# Fitting a minibinder to a Streptomyces LysR-family regulator

The starting design is a helical, 86-residue minibinder that lays its third helix across its target, a helix-turn-helix regulatory protein of the LysR family from Streptomyces. The target sequence may represent just one domain.

Target sequence: MLKPRHLLTLRTVVRTGSFVVAARELGYTASAISQQISALEKETGLVLFEREAHGVRATAAAHRLVDLSVPALAAMDDLDHEVHQLATGATAGCGWAVSPPPVSGSYHRRCRP

Starting design: GRKELMKRIMEKGEAEFLKYRDAMRDAILEQDPDLSKKVADNLLNDIFNMARKEGRGSEGSVEAFDRLLREAGYDPDKVLDAAEAA

Co-folded model of the target and the binder:
Amino acid sequence: MLKPRHLLTLRTVVRTGSFVVAARELGYTASAISQQISALEKETGLVLFEREAHGVRATAAAHRLVDLSVPALAAMDDLDHEVHQLATGATAGCGWAVSPPPVSGSYHRRCRP
Amino acid sequence: GRKELMKRIMEKGEAEFLKYRDAMRDAILEQDPDLSKKVADNLLNDIFNMARKEGRGSEGSVEAFDRLLREAGYDPDKVLDAAEAA
């Protein structure tokens, strides 16, 4: 199964043309980047990079895979945003701040952040 | 030694590097056995080209190659020893 992290790494290597530069940007070692690309090649059966005189060159398959990954990565970004909203909303927006607590009773637990 | 070999490689460029890359790649695969040969070769090519770009002259490029291998997470001594033995 394709993993979003591997696709993000692929996108960065395609853009930069360098495993070393991509590793620096993403905060990984180049060995970690290389492992992610190797796993992605194994999972897809695609050749993603070719040797070039001045670095590595993304193949047509790599460019195509990056393009195909855009909607999937956007959906994962949306999911991540919604999860952060749930975690923050559940803590900060216990609903009580929007609805004033009832006047009576000990059930008037004040909304807490 | 290793330093003199690497200076010659950096002076002569990719064609000379490729004579030793298989040995260097095998040393990388010893340190990172789940990596494919193709990806290991691509990583080495990238590090070599970056070292020549970042280095100033052959000595600077040798130092950059050593540093980039270390930053990548590999022991440069093992990689360079493999090249010298080849």
């Amino acid at each position: 199964m394709l993993k979003p992290r591997h696709l993000l790494t692929l996108r960065t290597v395609v853009r930069t043309g360098s495993f070393v530069v991509a590793a620096r940007e993403l905060g990984y070692t180049a060995s970690a980047i290389s492992q992610q690309i190797s796993a992605l090649e194994k999972e897809t059966g695609l050749v993603l990079f070719e040797r070039e005189a001045h670095g590595v060159r993304a193949t047509a398959a790599a460019h195509r895979l990056v393009d195909l990954s855009v909607p999937a990565l956007a959906a994962m970004d949306d999911l991540d945003h919604e999860v952060h909203q749930l975690a923050t909303g559940a803590t900060a927006g216990c609903g009580w701040a929007v609805s004033p607590p009832p006047v009576s009773g000990s059930y008037h637990r004040r909304c807490r952040p | 030694g290793r330093k003199e070999l690497m200076k010659r490689i950096m002076e002569k460029g990719e064609a000379e590097f490729l004579k030793y890359r298989d040995a260097m790649r095998d040393a990388i695969l010893e340190q990172d056995p789940d990596l494919s040969k193709k990806v290991a070769d691509n990583l080495l090519n990238d590090i070599f080209n970056m070292a020549r770009k970042e280095g100033r002259g052959s000595e600077g490029s040798v130092e950059a190659f050593d540093r980039l291998l270390r930053e990548a997470g590999y022991d440069p001594d093992k990689v360079l020893d493999a090249a010298e033995a080849a």

Along that helix, the binder's V39, N42 and L43 gather around the target's F19. To one side, the loop carrying the binder's D32 meets the target's Q35, and the binder's A72, in helix 4, hydrogen-bonds to the target's S31. Salt bridges reach the target's R24, E50 and R51.

However believable they look, all structures and binding effects here are computed, not measured. Each step makes one mutation in the binder and compares it with the baseline, the best design so far.

## 1. What does alanine do at position 18?

L18A brings a predicted gain and becomes the baseline. The leucine, in helix 2, only grazes the target's R51, and alanine has no lasting contact. Meanwhile, the binder's N45 picks up hydrogen bonds to the target's backbone at E52 and G55. Removing bulk may let helix 3 settle closer to that strand region.

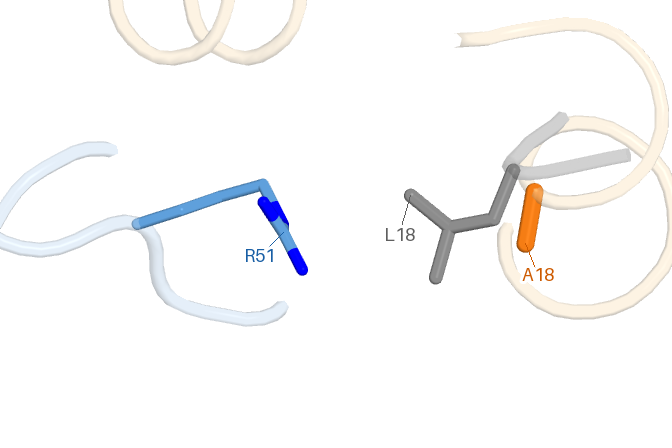
L18A beside the target's R51, with the old side chain in gray, the new one in orange and target residues in blue. In every panel, a dashed line is a polar contact in that particular model; the description keeps to bonds found in a majority of the models.

## 2. Is there room for tyrosine at position 72?

A72Y causes a large predicted loss. The alanine shares a backbone-to-backbone hydrogen bond with the target's S31, whereas the tyrosine variant cannot be placed reliably on the target. Such a bond needs the two main chains close together, and a bulky ring probably holds them apart.

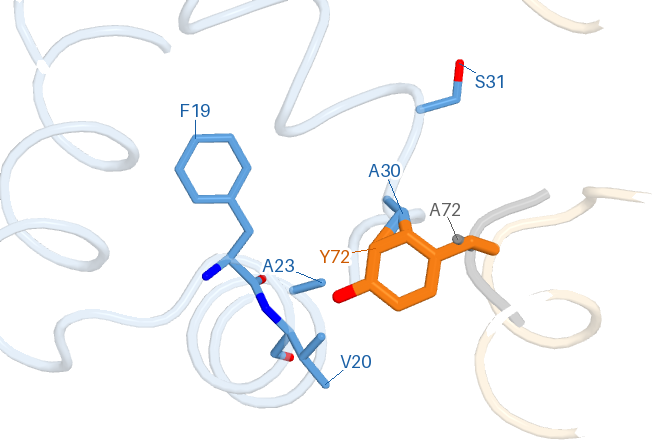
A72Y with the target's F19, V20, A23, A30 and S31.

## 3. How does leucine compare with valine at position 39?

V39L comes out as a predicted loss. Valine rests against the target's S34 and S38, while leucine touches I37 and S38. The binder's L43 gains contact with the target's A30, but the binder's S36 loses its backbone hydrogen bond to the target's S38. The longer side chain seems to disturb the local fit.

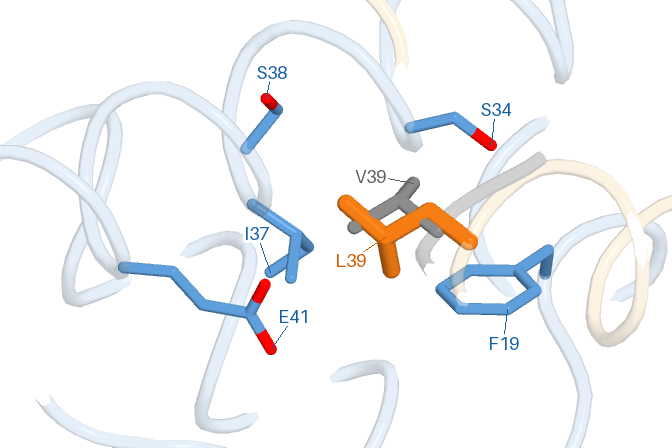
V39L among the target's F19, S34, I37, S38 and E41.

## 4. What happens when position 14 loses its charge?

E14A gives a predicted loss. In the baseline, this helix 2 glutamate only brushes the target's R51, and alanine is just as marginal against the target's A53. These contacts explain little, though an acid can attract a nearby arginine without a steady salt bridge.

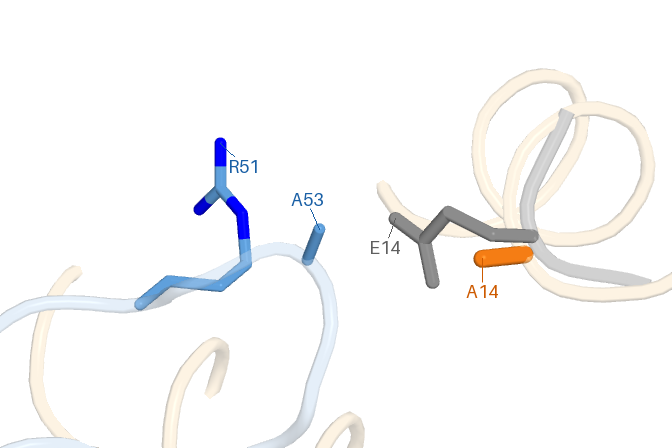
E14A near the target's R51 and A53.

## 5. How does isoleucine fare at position 72?

The predicted loss from A72I is large. Where alanine bonds to the backbone of the target's S31, isoleucine leaves the complex without a trustworthy arrangement. It is smaller than tyrosine, but branching right beside the main chain may be just as awkward.

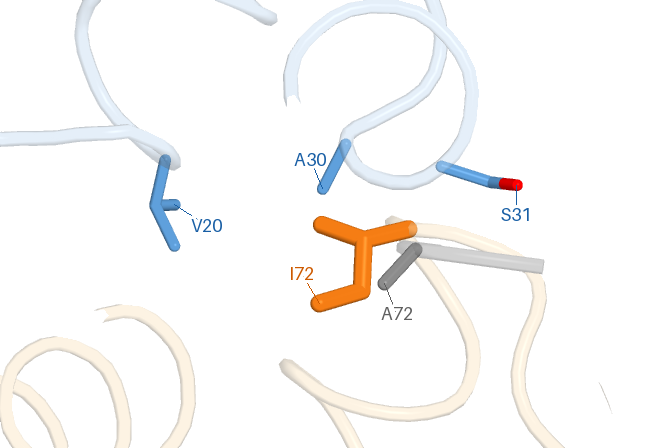
A72I with the target's V20, A30 and S31.

## 6. What does an aromatic ring do at position 53?

K53Y leaves predicted binding about the same, so the baseline stays. The lysine in helix 3 skims the target's H54, and tyrosine finds no steady partner. The binder's M50 gains contact with the target's V20, while the binder's E54 loses its salt bridge to the target's R24. Those shifts may offset each other.

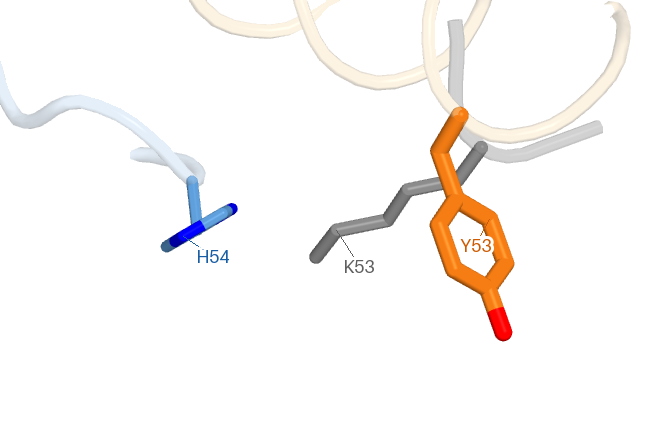
K53Y near the target's H54.

## 7. Does glutamate suit position 72?

A72E produces a large predicted loss. No dependable binding geometry emerges to replace alanine's backbone pairing with the target's S31. Aromatic, aliphatic and acidic replacements have now fared alike, which points to size as the shared problem.

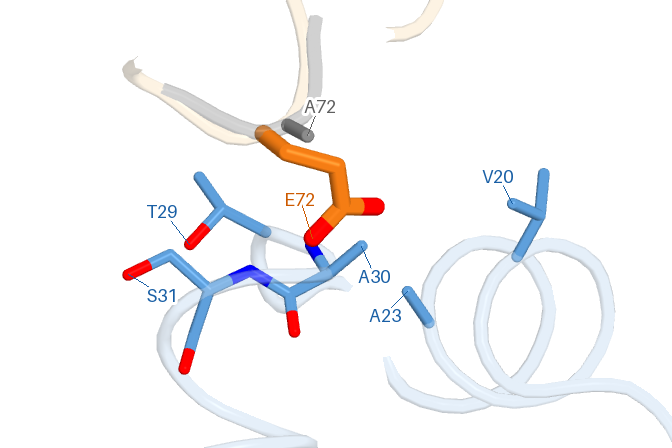
A72E laid onto the earlier design's pose, with the target's V20, A23, T29, A30 and S31.

## 8. What if the charge at position 14 is reversed?

E14R registers a predicted loss. Unlike glutamate, with its faint touch on the target's R51, arginine lies against the target's A53 and hydrogen-bonds to that residue's backbone and to H54. Extra contacts evidently need not help. Both alanine and arginine remove a negative charge near R51, which could explain both results.

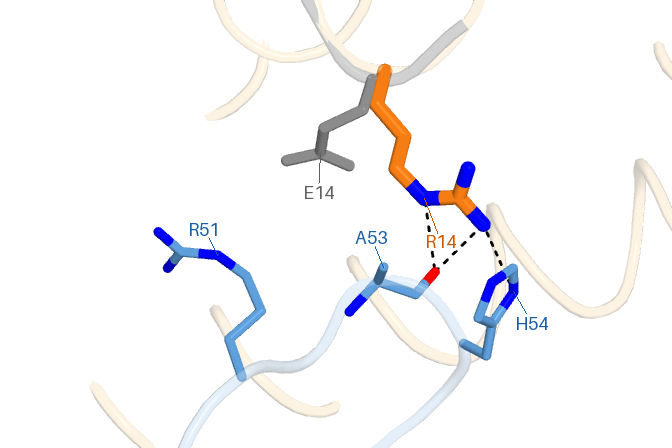
E14R with the target's R51, A53 and H54.

## 9. How does glutamine compare with aspartate at position 32?

D32Q delivers a large predicted gain and joins L18A in the baseline. The aspartate in this loop hydrogen-bonds to the target's S31 and Q35 and leans on Q35. Glutamine concentrates on S31, resting against it and bonding to its backbone. The binder's A72 adds a backbone hydrogen bond to the same serine, while the binder's Y74 gives up its own bond there.

Glutamine is longer and neutral, and its amide can donate a hydrogen bond as well as accept one. That may suit the target's backbone better than a short acid does.

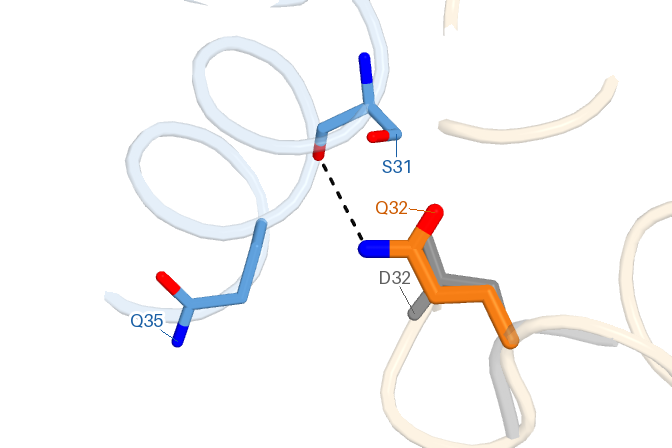
D32Q with the target's S31 and Q35.

## 10. What does histidine do at position 42?

With N42H, the result is a predicted loss. Asparagine, in helix 3, touches the target's F19, F49 and V56 and hydrogen-bonds to the backbone of F49 and R51. Histidine keeps the F49 bond and lies along the target's F49, E50, R51 and V56, but loses F19 and the R51 bond.

Elsewhere, the binder's D34 gains a hydrogen bond to the target's Q35. However, the binder's R21 and N45 stop nestling against the target's R51, and the salt bridge from the binder's K38 to the target's E50 breaks. The ring may be too bulky here.

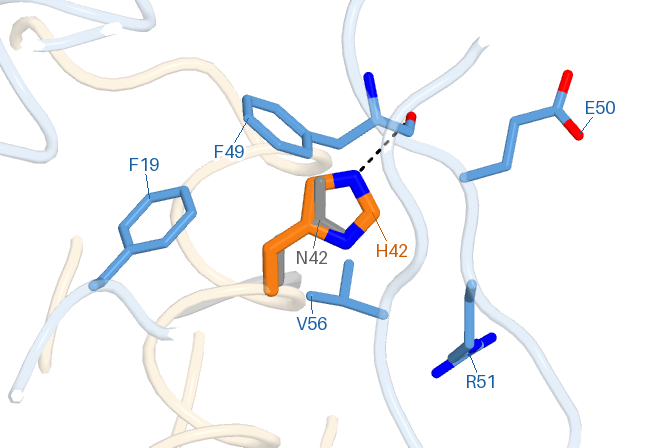
N42H among the target's F19, F49, E50, R51 and V56.

## 11. Can tyrosine stand in at position 32?

Q32Y leads to a large predicted loss. Tyrosine covers the target's S31 and Q35 but lacks glutamine's hydrogen bond to the S31 backbone. The binder's L43 reaches the target's A30, while the binder's N42 loses both its packing and its hydrogen bond with the target's F49. A well-placed amide appears to matter more than surface coverage.

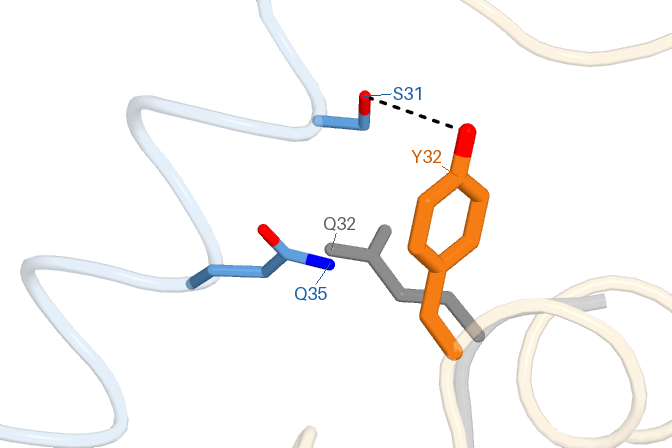
Q32Y with the target's S31 and Q35.

## 12. What does a hydrophobic residue do at position 71?

E71I shows a predicted loss. The glutamate in helix 4 forms a salt bridge with the target's R24, whereas isoleucine only just reaches the target's T29. The binder's N42 also loses its packing against the target's F49. Giving up a charge pair for so little contact is the likely cost.

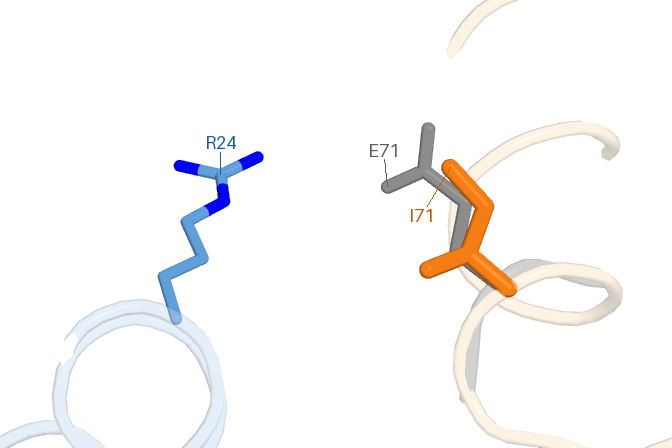
E71I near the target's R24.

## 13. How does valine fare at position 42?

N42V yields a predicted gain and is carried forward with L18A/D32Q. Valine cannot make asparagine's hydrogen bonds to the target's backbone, but it keeps contact with the target's F19, F49 and V56 and adds packing against E50 and R51. The binder's E14 also settles against the target's A53, and the binder's D46 against the target's V56.

Histidine kept a hydrogen bond and left F19, while valine does the opposite. This suggests that a compact fit in this largely hydrophobic spot counts for more than polar bonding.

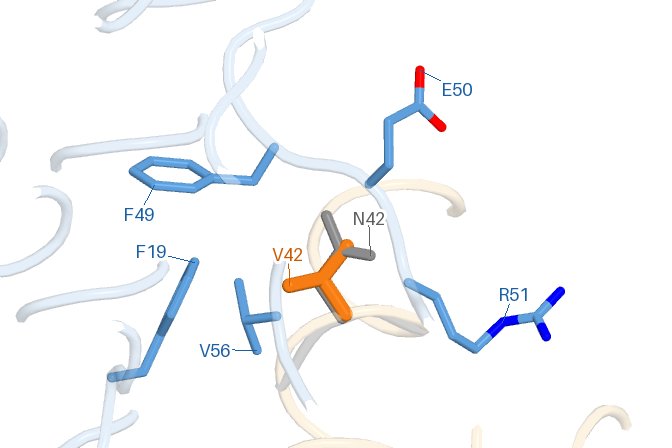
N42V among the target's F19, F49, E50, R51 and V56.

## 14. What does isoleucine at position 72 do in the current baseline?

A72I again means a large predicted loss. Alanine now touches the target's A30 and bonds through its backbone to S31, including the link between main chains. Isoleucine retains the A30 contact and a bond to S31, but that main-chain link disappears, consistent with crowding. The binder's K38 also loses its salt bridge to the target's E50, and the binder's R67 is no longer close to the target's R24.

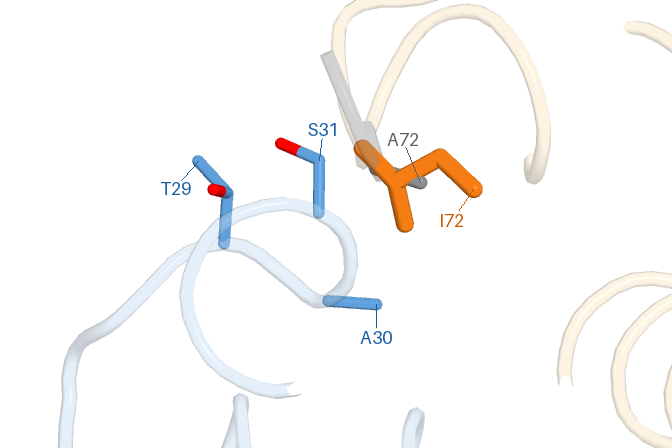
A72I with the target's T29, A30 and S31.

## 15. And tyrosine at position 72 in this baseline?

For A72Y, the predicted loss is large here too. Tyrosine keeps alanine's contact with the target's A30 and reaches V20, but forfeits all of its hydrogen bonding to the target's S31. The added hydrophobic contact apparently cannot pay for that.

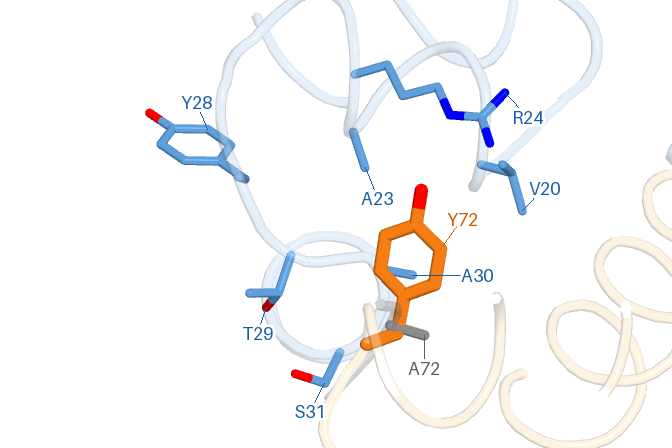
A72Y with the target's V20, A23, R24, Y28, T29, A30 and S31.

## 16. What if the charge at position 67 is reversed?

R67E makes essentially no predicted difference and is not kept. The arginine in helix 4 sits near the target's R24, a pairing of like charges. Glutamate removes that pairing but forms no steady contact of its own. Perhaps the repulsion is mild, since the binder's E54 and E71 already balance R24.

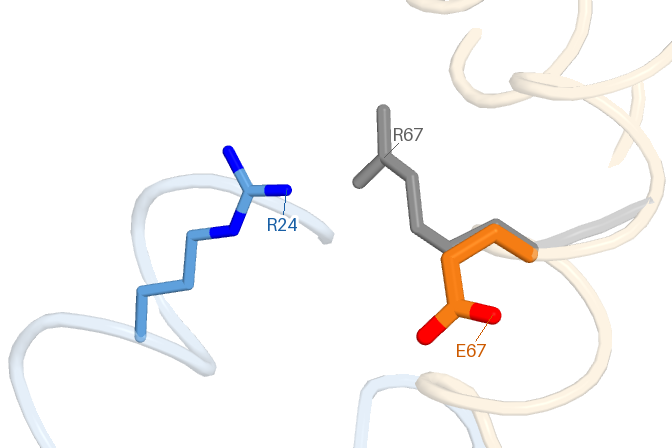
R67E near the target's R24.

## What this target wants from a binder

The best design overall is L18A/D32Q/N42V, with a large predicted gain over the start and a confidently modelled interface.

Final design: GRKELMKRIMEKGEAEFAKYRDAMRDAILEQQPDLSKKVADVLLNDIFNMARKEGRGSEGSVEAFDRLLREAGYDPDKVLDAAEAA

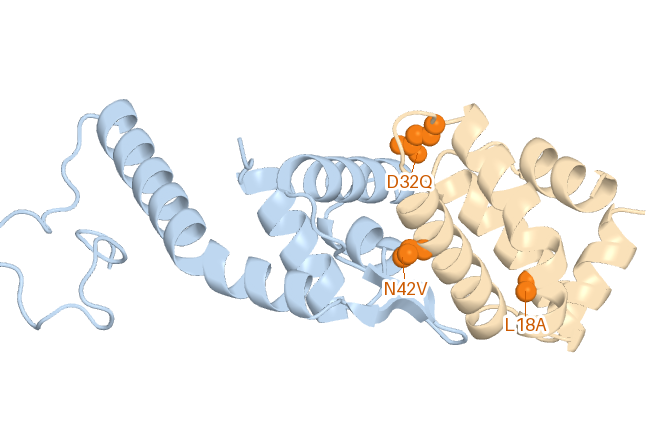
The final complex, with the target in pale blue, the binder in pale orange and side chains that differ from the start as orange spheres.

The predictions favor a close approach to the target's S31, with glutamine at binder position 32 bonding to its backbone and alanine at 72 letting the main chains meet. Avoid tyrosine at 32 and larger side chains at 72.

Along helix 3, they favor compact hydrophobic residues: valine at 39 against the target's S34 and S38, and valine at 42 between the target's F19 and its strands. Leucine at 39 and histidine at 42 both cost predicted binding. The binder's N45 and D46 supply hydrogen bonds to the target's backbone, though neither was mutated.

Around the edges, the predictions favor alanine over leucine at binder position 18, and keeping glutamate at 14 and 71, near the target's R51 and R24 respectively. The mutations tried at 53 and 67 make little difference.